Engineer: The target is a 4'-phosphopantetheinyl transferase domain-containing protein from Mogibacterium: MMKIYYALNYEGSREESRRLLREALARYTGESGSDPTCRMSKEIQTTAKGKPFLSGGPDFSVSHTGQYWAVLMDDRPCGLDIQKWQPSNFLKLAFRFYNKDEYLEVKEKGEAEFFRIWARREALRKAEGESVFSEAPSVLWNRVVSEDQFWEIRDITMPFDLAAAVCIGVREEDIPEEIEMERL

The starting design is a 64-residue minibinder: SRPIDADAVSNSAKLQITELAMEYLEATAGGSPGEREAVARRLARRLRTDDQREFLYRMVAAVN

How does it sit?

Analyst: All structures and binding outcomes here are computed predictions, not measurements. In the binder's opening loop, D5 and D7 pair with target arginines. Helix 1 starts with hydrogen bonds around target H64 and Q86, then runs along a largely hydrophobic surface that includes L93, F97 and W118. Helix 3 rests on target V132 and F133.

Engineer: Take binder mutations D7E, L15I and E26S together. D7 and E26 form salt bridges with target R18 and K92 respectively, and L15 lies against Q86, F114, F115 and W118. Does this make a better binder?

Analyst: No, predicted binding is no different, so the start remains the parent, the design we build on. Both bridges go, though E7 hydrogen-bonds to target S17. I15 still meets target F115 and W118, which suggests isoleucine can stand in for leucine.

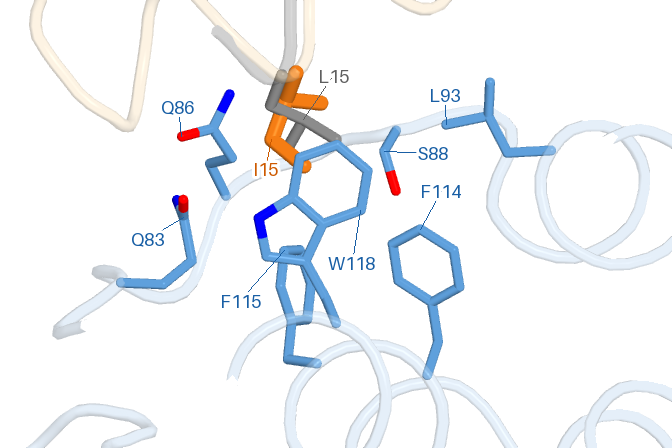
L15I near target F114, F115 and W118, with the old side chain gray, the new one orange and target residues blue. Here and below, any dashes link polar atoms that lie close in one sampled model; the text goes by what most predictions agree on, which may be fewer bonds.

Engineer: Binder S12 hydrogen-bonds to target T65 and Q86. Would S12T hold on more firmly?

Analyst: No, about as firmly in the prediction. T12 only grazes those residues, so serine's bonds may contribute little. The parent stays.

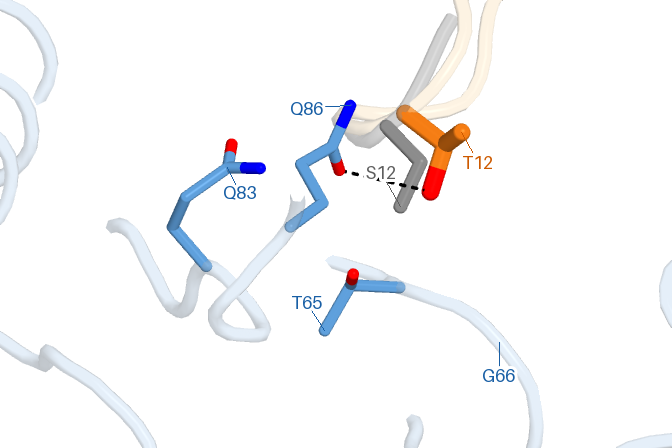
S12T beside target T65, G66, Q83 and Q86.

Engineer: Binder T18 sits against target F97 and W118. What is the effect of T18W?

Analyst: None, as modelled, so T18 stays. Tryptophan meets the same rings, and binder M59 gains contact with F97. The contacts don't explain why this brings no benefit.

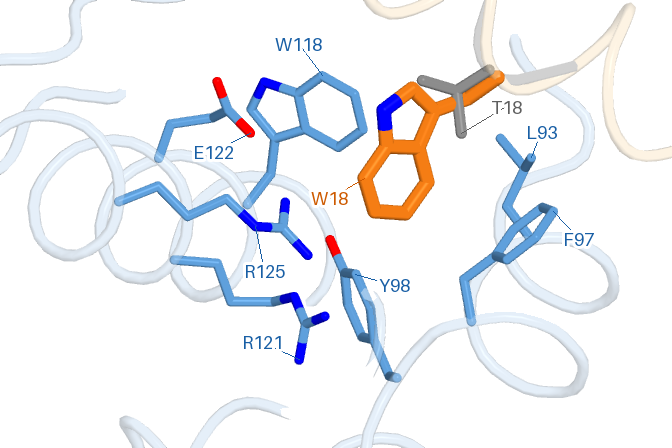
T18W among target L93, F97, W118 and E122.

Engineer: Binder A21 scarcely reaches target F97. Is the A21V variant worse than the parent?

Analyst: No, it's predicted to be better. Valine settles against F97, and binder F55 picks up target S131. The extra methyl groups probably fill a gap beside the F97 ring. This becomes the parent.

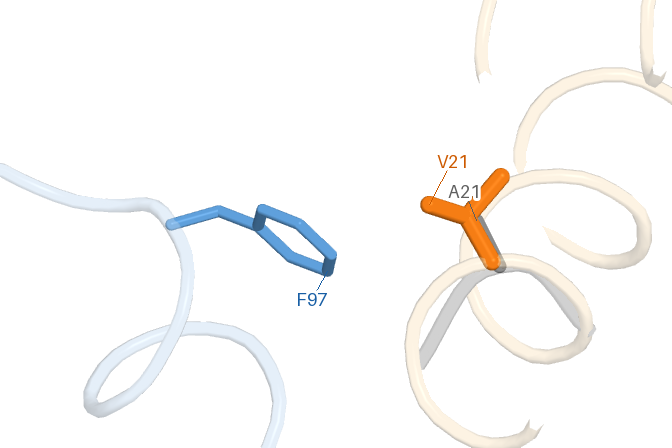
A21V next to target F97.

Engineer: Binder I4 brushes target T46, A48, K49 and G50. If we make I4F, do we lose affinity?

Analyst: No, we gain predicted affinity, and F4 is carried forward. It lies against target G50, where the lack of a side chain may let a flat ring approach the backbone. Binder D5 shifts its packing from target R14 to T46. The gain comes despite losing binder E26's salt bridge and S12's backbone hydrogen bond to target Q86.

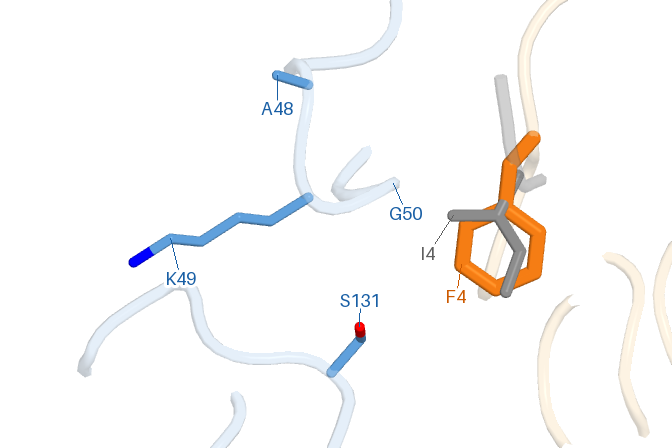
I4F with target A48, K49, G50 and S131.

Engineer: Binder F55, on helix 3, leans on target V132. Does F55Y improve binding?

Analyst: No, computed binding is much the same, and the parent stands. Tyrosine keeps that contact, and its hydroxyl apparently finds no useful partner.

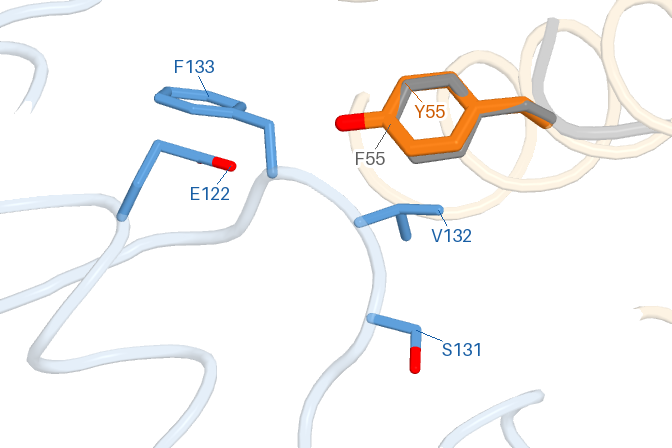
F55Y near target S131, V132 and F133.

Engineer: Binder V63 touches target F133. Would V63W give a firmer hold?

Analyst: No, the expected hold is about as firm, so V63 stays. Tryptophan also reaches target F97, S134 and E135 and hydrogen-bonds to the F133 backbone. Why that wider footprint doesn't help is unclear.

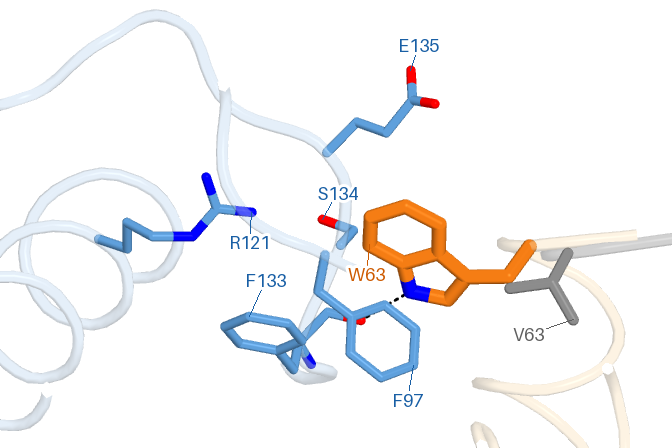
V63W with target F97, F133, S134 and E135.

Engineer: Now V9E, S12Q and M59L together. Binder V9 skims target H64, S12 bonds to T65 and Q86, and M59 covers V132 and F133. A verdict on the consequence?

Analyst: Decline, in predicted binding, so we keep the parent. E9's backbone bonds to target H64, Q12 bonds to target G66 and Q86 but loses T65, and L59 keeps methionine's partners. Binder D7 gains a salt bridge to target K126, while D5 loses its bridge to target R14. The loop may be rearranging unfavorably, but no single mutation can be blamed.

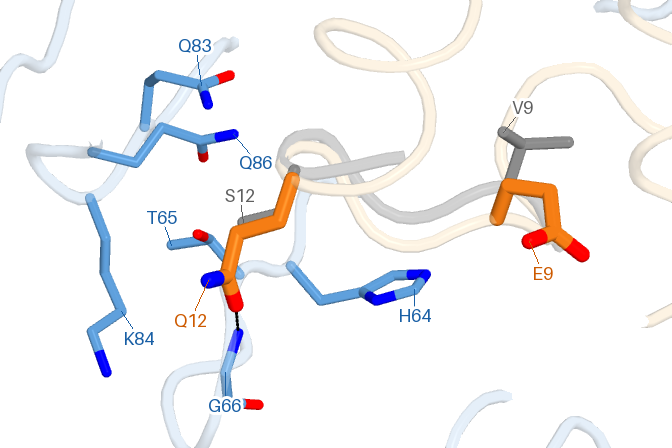
S12Q and V9E around target H64, T65, G66 and Q86.

Engineer: Binder L15 nestles among target Q86, F114, F115 and W118. Is L15G worse than the parent?

Analyst: Yes, predicted binding is far worse, and L15 stays. The variant cannot be placed reliably on the target. Glycine probably leaves the aromatic pocket empty, where isoleucine could still fill it, and may also loosen helix 1.

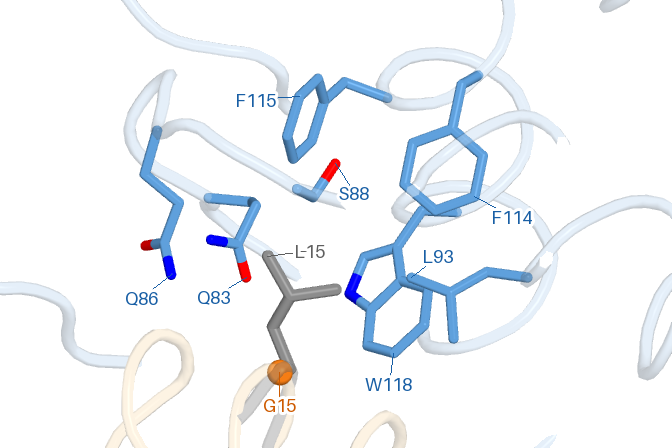
L15G laid onto the parent's pose, with target Q86, F114, F115 and W118.

Engineer: Binder A6 shares a backbone hydrogen bond with target G50, L25 lies on R96 and F97, and F55 on V132. Do A6L, L25G and F55L together cost affinity?

Analyst: No, modelled affinity is kept, and the parent is unchanged. L6 retains the backbone bond and adds target S131, G25 has no lasting contact, and L55 makes only glancing ones. Binder K14 gains a salt bridge to target E122. Either the lost packing matters little or the gains offset it.

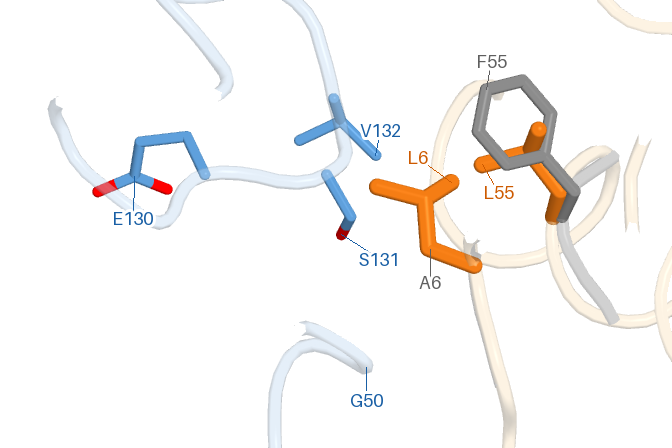
A6L and F55L near target G50, S131 and V132.

Engineer: Consider N11G, S12D and F55M. Binder N11 hydrogen-bonds to target S63, H64, D81 and I82, S12 bonds to T65 and Q86, and F55 contacts V132. Is this a better binder?

Analyst: Yes, it is predicted to be, and all three enter the parent. G11 keeps the backbone bond to target H64 and adds one to Q83. D12 keeps serine's partners, presses against target T65 and bonds to the G66 backbone. M55 hardly engages the target. Binder D7, A8 and S10 gain contacts with target V62, R14 and H64 respectively. Perhaps glycine lets the helix tip seat closer while aspartate anchors it, but their contributions can't be separated.

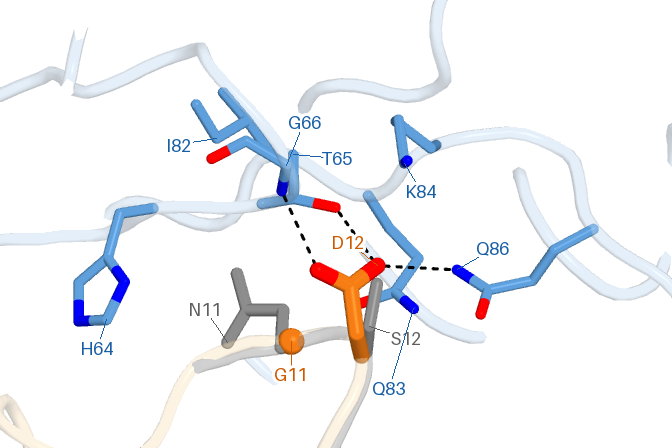
S12D and N11G beside target H64, T65, G66, Q83 and Q86.

Engineer: Binder F4 now covers target K49 and G50, and its backbone bonds to T46. Would F4G grip more firmly?

Analyst: No, less firmly by prediction, so F4 remains. G4 only just reaches target T46, and binder A6, D7 and A8 all lose contacts. The ring likely steadies the whole loop, consistent with its advantage over isoleucine.

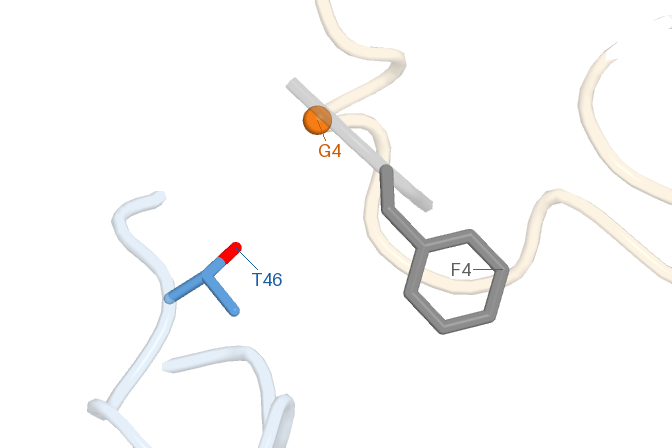
F4G near target T46, with the parent laid onto the variant's pose.

Engineer: Binder D5 forms salt bridges with target R14 and R18 and touches T46. What is the effect of D5N?

Analyst: None, on computed binding. Asparagine keeps the T46 contact but loses both bridges, and binder F4 loses its backbone bond. The charge pairs may be worth little, as is common where water competes for them. The parent keeps D5.

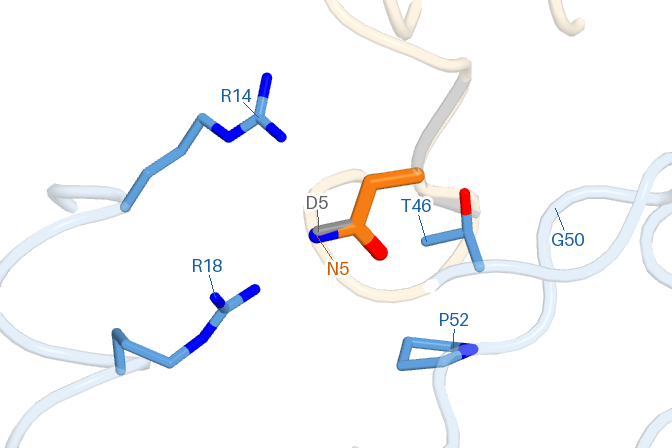
D5N with target R14, R18 and T46.

Engineer: Binder E19 bonds to the backbone of target N89 and rests on L93. Does E19D bind worse than the parent?

Analyst: No, they're predicted to be comparable, and E19 stays. Aspartate still bonds to N89 and touches L93, so the shorter reach seems sufficient.

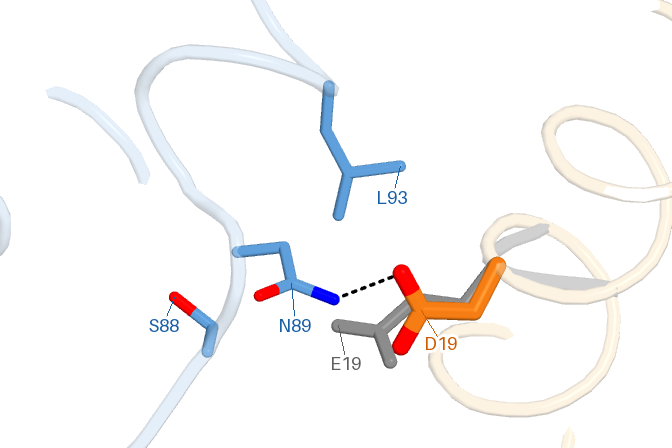
E19D beside target S88, N89 and L93.

Engineer: Binder D12 bonds to target T65, G66 and Q86. Do we lose affinity with D12T?

Analyst: No, predicted affinity holds, though D12 remains in the parent. Threonine keeps the T65 and Q86 bonds and drops the one to G66. That suggests neither this bond nor the negative charge is essential.

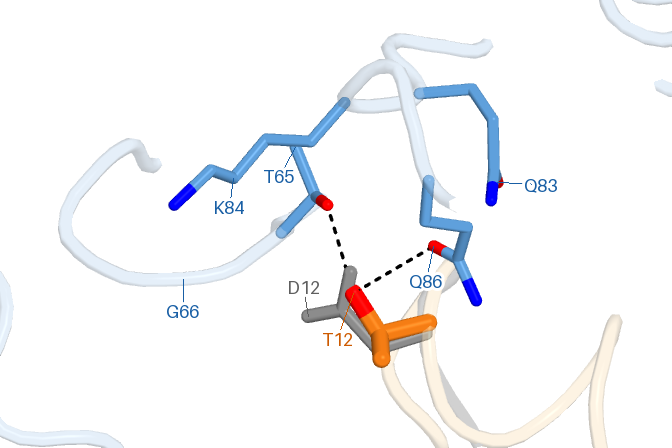
D12T among target T65, G66 and Q86.

Engineer: Binder R2 lies against the like-charged target R14, L15 fills the aromatic pocket, and R58 bonds to the backbone of target A48. Do R2L, L15K and R58K make a better binder?

Analyst: No, a far worse one in the prediction, and the parent stands. No dependable bound arrangement emerges, so there are no contacts to read. Burying lysine's charge among aromatic rings is the likeliest cause, given how sensitive position 15 is to glycine, but the other mutations may contribute.

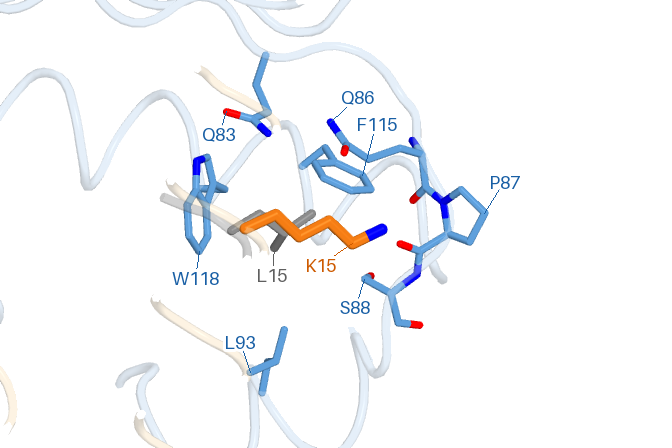
L15K laid onto the parent's pose, with target Q86, L93, F115 and W118.

Engineer: Which design comes out best overall?

Analyst: The one carrying I4F, N11G, S12D, A21V and F55M. It is predicted to bind far better than the start, with a confidently modelled interface. Its sequence is: SRPFDADAVSGDAKLQITELVMEYLEATAGGSPGEREAVARRLARRLRTDDQREMLYRMVAAVN

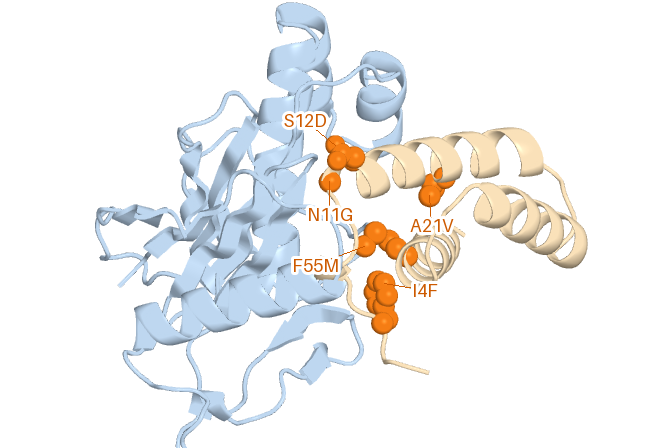
The whole final complex, with the target pale blue, the binder pale orange and side chains that differ from the start as orange spheres.

Engineer: So what does this target want from a binder?

Analyst: The predictions favor well-placed hydrophobic side chains: leucine or a similar residue at binder position 15 against target F115 and W118, valine at 21 against target F97, and phenylalanine at 4 over target K49 and G50. At the tip of helix 1, they favor glycine at 11 with a small hydrogen-bonding residue at 12, although that pairing appears only alongside F55M. Binder M22, M59 and V63 supply further hydrophobic contact, but no variant tests removing it.

Binder positions 5, 18, 19, 55 and 63 tolerate the substitutions tried, and tryptophan at 18 or 63 adds no predicted affinity. The predictions argue against stripping the ring from position 4, against combining V9E, S12Q and M59L, and above all against emptying the pocket at position 15 or, probably, putting a charge in it.